# Reshaping an antibody against 8-oxo-dGTP diphosphatase

The target is 8-oxo-dGTP diphosphatase from Actinomycetes.

Target sequence: MAEHVVAVAAIVADGRALLAHRHPDREWYPDCWDLVGGHIDPGERPVDALRRECREELGIEVQDPIAVPMPSSDPAVEVHGFVVSSWSGTPTNLAPDEHDDLRWFGPDELDSLRLADPAILPVLTRVLRAQVGTDPSRIPLDGG

Starting antibody Fv, with VH and VL each numbered sequentially: VH: QVQLQESGPGLVKPSQTLSLTCSFSGFSLSGVIVIGGWIRQPSGKGLEWLAYIRHDDFARYNPSLKSRLTISKDTSKNQVSLKITSVTAADTAVYFCAREIRHSFAYWGQGTLVTVSS VL: DIQMTQSTSSLSASVGDRVTITCRASQRILLFLAWYQQKPGKAVKLLIYYADNLESGVPSRFSGSGSGTDYTLTISSLQQEDFATYFCQQSMNGRFTFGQGTKLEIK

This is the structural model for those sequences.
Amino acid sequence: MAEHVVAVAAIVADGRALLAHRHPDREWYPDCWDLVGGHIDPGERPVDALRRECREELGIEVQDPIAVPMPSSDPAVEVHGFVVSSWSGTPTNLAPDEHDDLRWFGPDELDSLRLADPAILPVLTRVLRAQVGTDPSRIPLDGG
Amino acid sequence: QVQLQESGPGLVKPSQTLSLTCSFSGFSLSGVIVIGGWIRQPSGKGLEWLAYIRHDDFARYNPSLKSRLTISKDTSKNQVSLKITSVTAADTAVYFCAREIRHSFAYWGQGTLVTVSS
Amino acid sequence: DIQMTQSTSSLSASVGDRVTITCRASQRILLFLAWYQQKPGKAVKLLIYYADNLESGVPSRFSGSGSGTDYTLTISSLQQEDFATYFCQQSMNGRFTFGQGTKLEIK
Repeated sequence: MAEHVVAVAAIVADGRALLAHRHPDREWYPDCWDLVGGHIDPGERPVDALRRECREELGIEVQDPIAVPMPSSDPAVEVHGFVVSSWSGTPTNLAPDEHDDLRWFGPDELDSLRLADPAILPVLTRVLRAQVGTDPSRIPLDGG
Repeated sequence: QVQLQESGPGLVKPSQTLSLTCSFSGFSLSGVIVIGGWIRQPSGKGLEWLAYIRHDDFARYNPSLKSRLTISKDTSKNQVSLKITSVTAADTAVYFCAREIRHSFAYWGQGTLVTVSS
Repeated sequence: DIQMTQSTSSLSASVGDRVTITCRASQRILLFLAWYQQKPGKAVKLLIYYADNLESGVPSRFSGSGSGTDYTLTISSLQQEDFATYFCQQSMNGRFTFGQGTKLEIK
């Protein structure tokens, strides 16, 4: 049974993904790169949690997020993943107590990162490579 | 070619401060968030992680030794340094610097022996 | 504080043997497990990261497995150059703890 239910955003542009670096004082997974997201509140739909977290943490309004399978290496965590390729606003770190950096990474840069959950790497890499030179609506949904 | 080289005093007297330096070559410290750290091995014993340092000078330390440790960096020289205050014979060990990638220490120096003796 | 236990401190084997070295964590550490090889006079060498991923340049006879709290390094056909001490390491939550090591000796 999952003890935590989270929504996460794979925010992508120009073949690169936006990641947030978890503050080193965090209790869980400190000092790691992670997707932006957070807990889904009781009664909240996953897509609504995604929009809320992106607004609260980045100051952006996401447009047309696409649900994708997103694995978790932790069986206590249920992940609802979304690809986000369109938004209004400029991503800004509005949660400096939670994250101490925001940075864009290409697919060849992801493998060397200290990720909070390395299990996302195959999915994120596939999403980025499908985005380059292709229609975003055709993003592969098969898991690794 | 990434290489790490430790430099240290060899011999230190009890109660003094042990100072170590790690020089990186074949790799710039600029642009990296978690730069590197230190691990030690007392003779005939296992490995003990000591500290790592970030590009912004934030440091994380082994909790059992935190009060005596200071890690620092000099990016213009591609160096990371470690100080251990109030040393005792228990601090006698081979000291390694190492670079962490993907939650693992992918590159290690050869190690430098430091002996704490009167 | 996560402790890593390698219950076997020394193991004797012959060239060509299949060798298994085990490591146990005091709590679940998920994918945050690495294996290292140490030989006298040589730099410590990373073998396995994320529990079962082979580091570049490491021979394919090495493999890692395990999950939760119990992890294993396997050498499928032991070679002369594999006589060394092997350490596991956890990296959960920004801290690093090593097992005590398992020395692999020629029989």

All structures and effects on binding here are computed predictions, not measured results.

## 1. VL leucine 31 to isoleucine

Per the model, this substitution probably enhances recognition of the target. In CDR-L1, isoleucine rests against the target's Ser73 and Pro118, just as leucine does. Branching closer to the backbone may suit that surface, though the unchanged contacts don't explain the gain. This mutant becomes the working design.

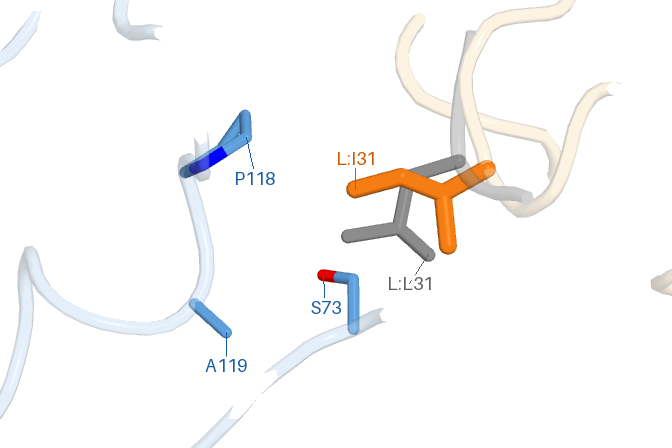
VL leucine 31 (gray) to isoleucine (orange), with the target's Ser73, Pro118 and Ala119 in blue. These views use one predicted model apiece and draw its polar contacts as dashes; the description keeps to bonds found in a majority of the models.

## 2. VH glutamate 100 to glutamine

Swapped into the working design, glutamine is predicted to impair binding. Glu100, in CDR-H3, forms a salt bridge with the target's Arg114. Glutamine, similar in size but neutral, still lies against that arginine and hydrogen-bonds to it, which suggests that the charge itself matters. Glu100 stays.

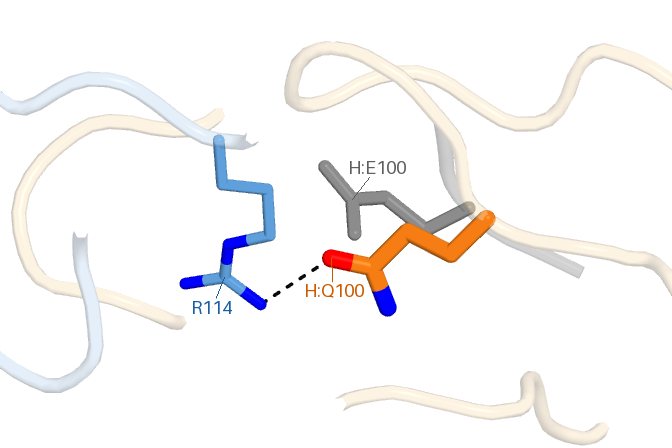
VH glutamate 100 to glutamine, beside the target's Arg114.

## 3. VH isoleucine 101 to leucine and VL serine 91 to glycine

This double mutant is one to drop: it is expected to bind worse. In CDR-H3, Ile101 sits against the target's Ser112, which leucine only grazes. VL position 91, in CDR-L3, has no lasting contact with the target either way, although glycine could loosen the loop. Either substitution, or both, may be responsible.

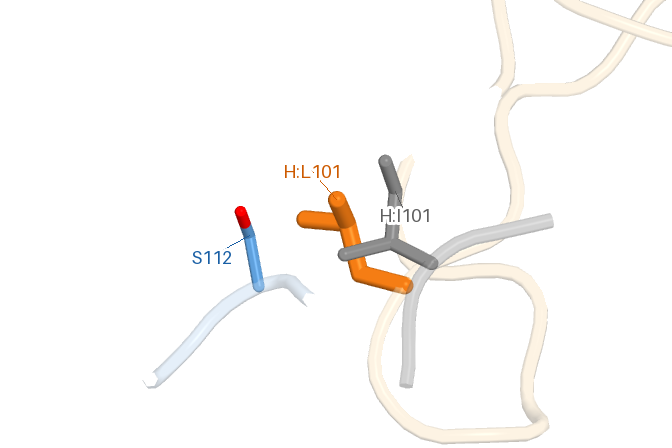
VH isoleucine 101 to leucine, beside the target's Ser112.

## 4. VH histidine 103 to glutamine

When this substitution is modeled, the complex is destabilized. Both side chains lean on the target's Arg114 from CDR-H3 and hydrogen-bond to the backbone of its Leu115, so the local contacts offer no clear explanation. Elsewhere, VH Gly31 and Arg54 lose their respective contacts with the target's Arg103 and Pro24. Perhaps the rigid ring seats the antibody better than a flexible chain does. His103 stays.

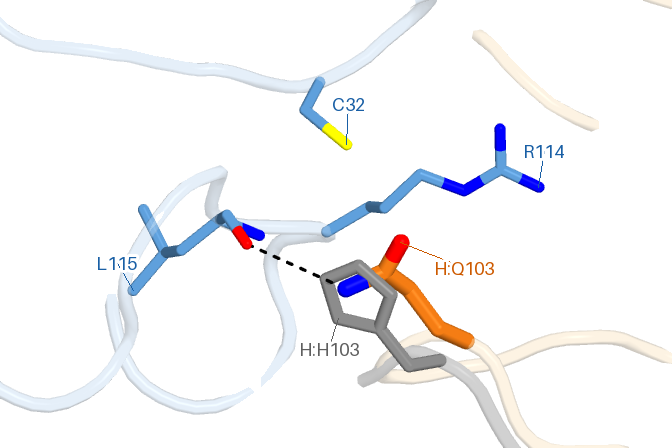
VH histidine 103 to glutamine, with the target's Cys32, Arg114 and Leu115.

## 5. VH isoleucine 33 to leucine

Here predicted binding is essentially unaffected. Either isomer lets CDR-H1 nestle against the target's His21 and Trp33, so these rings appear to accept both hydrophobic shapes. Shifts elsewhere may cancel out: VH Tyr52 gains a hydrogen bond to the target's Arg114, for example, while VL Asn93 loses one to the backbone of the target's Tyr29. The working design keeps Ile33.

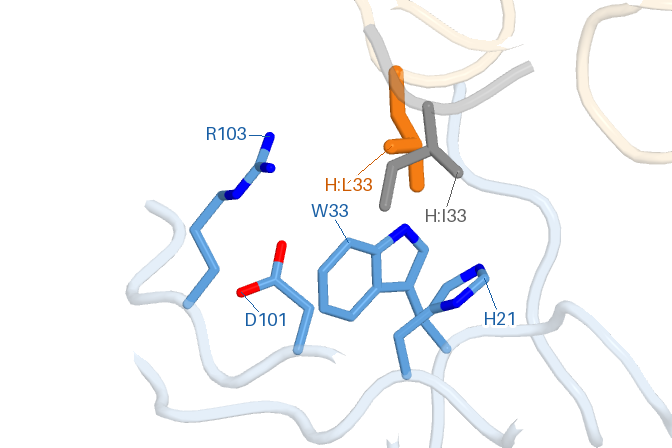
VH isoleucine 33 to leucine, with the target's His21, Trp33, Asp101 and Arg103.

## 6. VL glycine 94 to tyrosine

With tyrosine in place, predicted binding falls sharply. Gly94, in CDR-L3, just brushes the target's Pro30. For all its added bulk, tyrosine makes only glancing contact with that proline and the target's Arg114. The contacts don't account for so large a loss, but the ring may be too big for this part of the loop. The mutant is discarded.

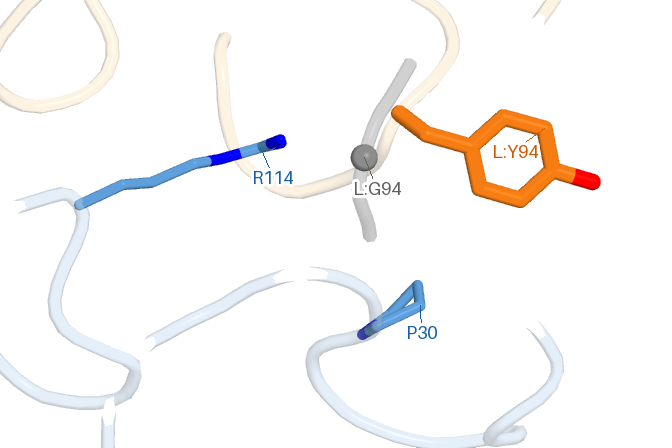
VL glycine 94 to tyrosine, near the target's Pro30 and Arg114.

## 7. VL tyrosine 50 to glycine

According to the model, this substitution probably impairs recognition. Tyr50, in CDR-L2, lies against the target's Pro118, and aromatic rings often pair well with proline. Glycine has no side chain to offer and makes no stable contact, which plausibly explains the loss. Tyr50 is retained.

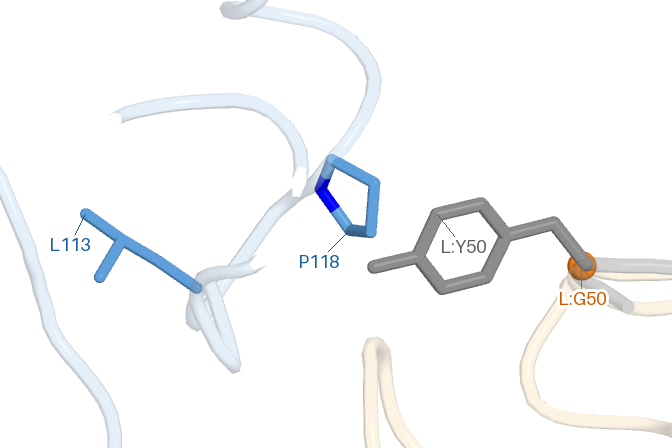
VL tyrosine 50 to glycine, with the target's Leu113 and Pro118.

## 8. VH tyrosine 52 to threonine

Introduced into the working design, threonine severely impairs predicted binding. Tyr52 reaches from CDR-H2 to hydrogen-bond with the target's Asp31. Threonine also has a hydroxyl, but on a much shorter side chain that may not span the gap. That remains a guess, since the model cannot place this mutant reliably on the target. Tyr52 stays.

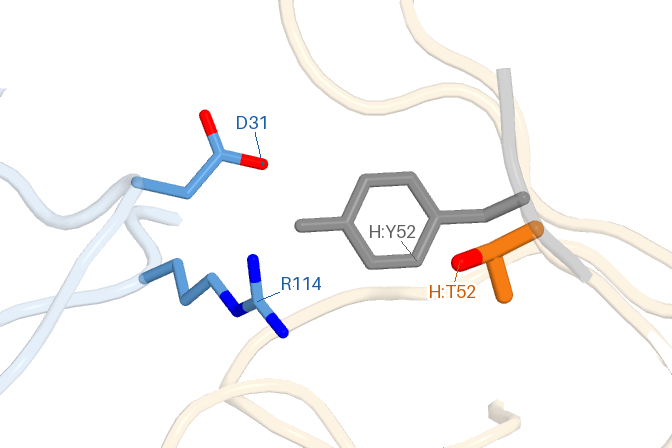
VH tyrosine 52 to threonine, with the target's Asp31 and Arg114.

## 9. VH glycine 31 to tryptophan and VL phenylalanine 32 to tryptophan

This mutant is dropped, as it is predicted to bind far worse. In CDR-H1, the backbone of Gly31 hydrogen-bonds to the target's Arg103, whereas tryptophan finds no consistent partner. In CDR-L1, Trp32 keeps phenylalanine's contacts with the target's Tyr29 and Pro118 and spreads onto its Ala116 and Asp117. Touching more of the target is evidently no guarantee of improvement, though the two substitutions cannot be judged separately.

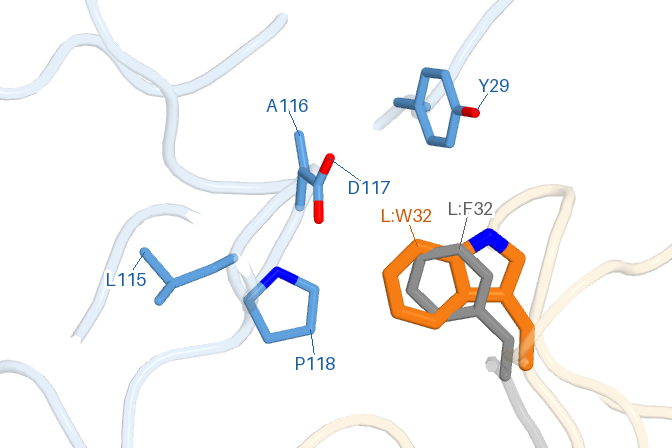
VL phenylalanine 32 to tryptophan, with the target's Tyr29, Leu115, Ala116, Asp117 and Pro118.

## 10. VH aspartate 56 to asparagine and VL methionine 92 to phenylalanine

When this pair is modeled, the complex is stabilized. Asp56, in CDR-H2, sits close to another negative charge, the target's Asp100. Neutral asparagine removes that repulsion and lightly touches the target's Asp101. In CDR-L3, Met92 only skims the target's Tyr29, while phenylalanine settles against it, pairing two aromatic side chains.

Other contacts shift too. VH Tyr52 gains a hydrogen bond to the target's Arg114, VH Ile33 trades the target's His21 for its Phe105, and VH Gly31 loses its bond to the target's Arg103. Both substitutions make chemical sense, but neither is tested alone. They enter the working design together.

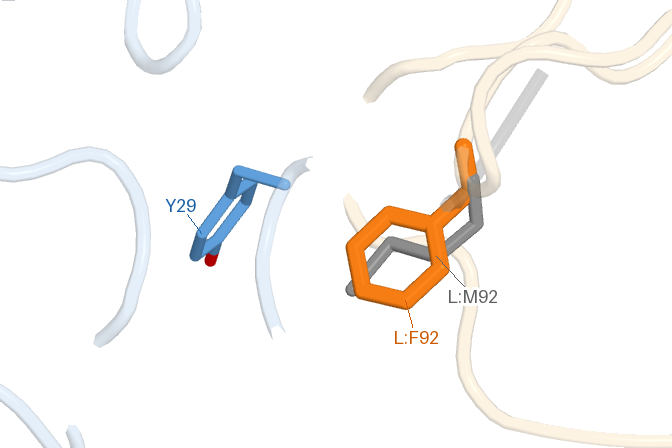
VL methionine 92 to phenylalanine, beside the target's Tyr29.

## 11. VH glutamate 100 to tyrosine

Here computed binding is greatly diminished. Tyrosine lies along the target's Arg114 and hydrogen-bonds to it, but the salt bridge is gone, and VH Tyr52 no longer rests against that arginine. As with glutamine, a neutral partner seems a poor replacement for the charge, and the larger ring may also disturb its neighbors. Glu100 stays.

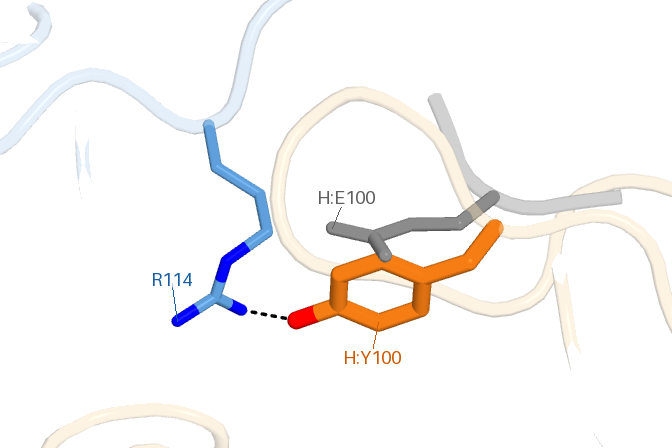
VH glutamate 100 to tyrosine, beside the target's Arg114.

## 12. VL tyrosine 50 to tryptophan

With tryptophan in place, expected binding falls. The larger ring preserves the contact with the target's Pro118 and also reaches its Leu121. Farther away, VH Arg102 gains a hydrogen bond to the backbone of the target's Asp111, while VH His55 loses one to the target's Arg103. The extra bulk may shift how the antibody sits. Tyrosine, which the model prefers to both glycine and tryptophan, is kept.

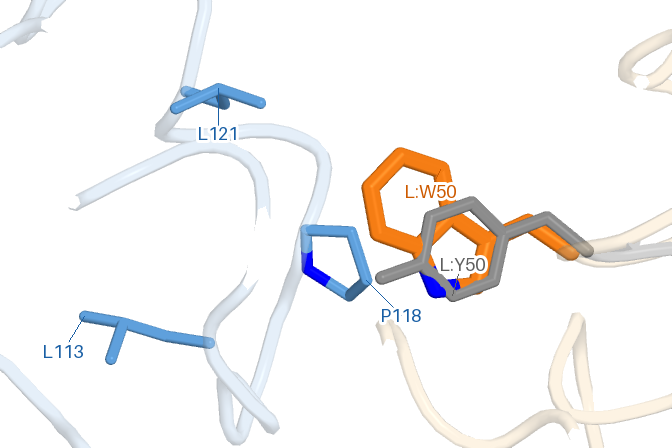
VL tyrosine 50 to tryptophan, with the target's Leu113, Pro118 and Leu121.

## 13. VL glycine 94 to alanine

Per the model, alanine probably enhances recognition. Like glycine in the current working design, it only brushes the target's Pro30, Asp31 and Arg114, but neighboring VL Asn93 now settles against that proline. A methyl group may steady CDR-L3 while still fitting where tyrosine's ring seemingly does not. Ala94 joins the working design.

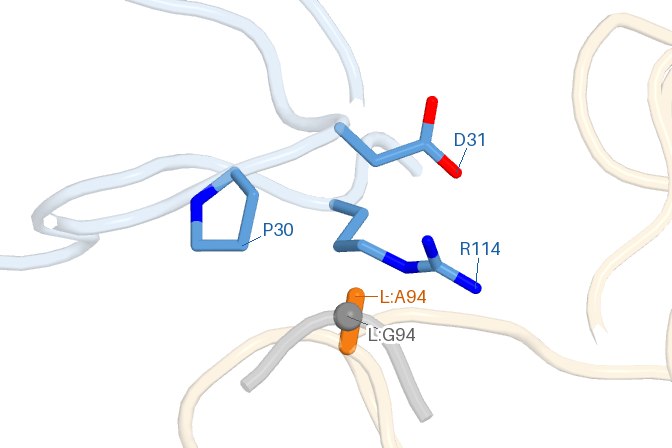
VL glycine 94 to alanine, near the target's Pro30, Asp31 and Arg114.

## 14. VH histidine 103 to glutamate

Swapped into the working design, glutamate is predicted to weaken binding. It still lies against the target's Arg114, but forms no salt bridge despite the opposite charge, and the hydrogen bond to the backbone of the target's Leu115 disappears. Glutamine keeps that bond and also fares worse, so histidine's shape probably matters too. His103 stays.

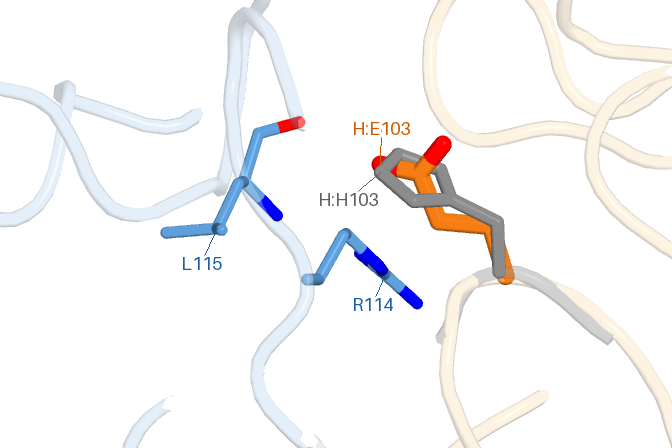
VH histidine 103 to glutamate, with the target's Arg114 and Leu115.

## The final design

The best design is mutant 13, which carries VH Asn56 and VL Ile31, Phe92 and Ala94. It is predicted to bind far better than the starting antibody, and its interface is modeled with confidence.

Final sequence: VH: QVQLQESGPGLVKPSQTLSLTCSFSGFSLSGVIVIGGWIRQPSGKGLEWLAYIRHNDFARYNPSLKSRLTISKDTSKNQVSLKITSVTAADTAVYFCAREIRHSFAYWGQGTLVTVSS VL: DIQMTQSTSSLSASVGDRVTITCRASQRILIFLAWYQQKPGKAVKLLIYYADNLESGVPSRFSGSGSGTDYTLTISSLQQEDFATYFCQQSFNARFTFGQGTKLEIK

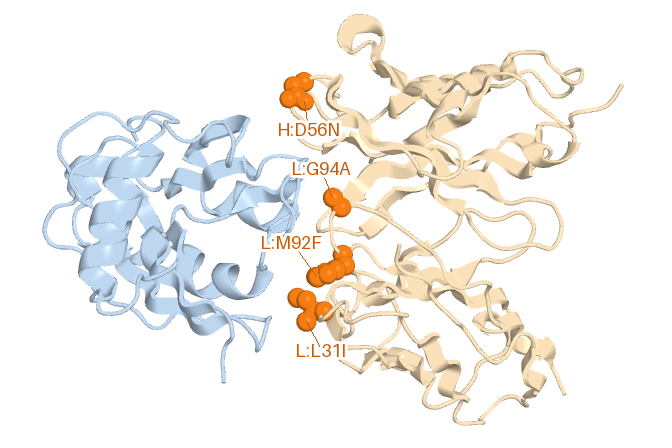
The final complex, with the target in pale blue, the antibody in pale orange and the side chains that differ from the start as orange spheres.

## What this target wants from a binder

On VH, the predictions favor specific polar partners. The target's Arg114 is best served by a negative charge at VH 100, together with a histidine at VH 103 that also bonds to the target's Leu115 backbone and a tyrosine at VH 52 that also reaches its Asp31. VH Arg54 forms salt bridges with the target's Asp31 and Asp100, and VH Arg102 with its Asp111, though neither arginine is varied here. VH 33 accepts isoleucine or leucine.

On VL, the predictions favor well-fitted hydrophobic and aromatic side chains around the target's Pro118 and Tyr29: isoleucine at 31, tyrosine at 50 and phenylalanine at 32 and 92. The evidence for both phenylalanines comes from double mutants, with VL Phe92 favored alongside a neutral asparagine at VH 56. VL 94 does best with a small side chain, alanine.

The predictions argue against neutralizing VH Glu100, replacing VH His103 with a flexible polar chain, shortening VH Tyr52 or VL Tyr50, and adding bulky rings at VL 94 or VH 100. Even a ring that reaches more of the target, like tryptophan at VL 50, can lower predicted binding.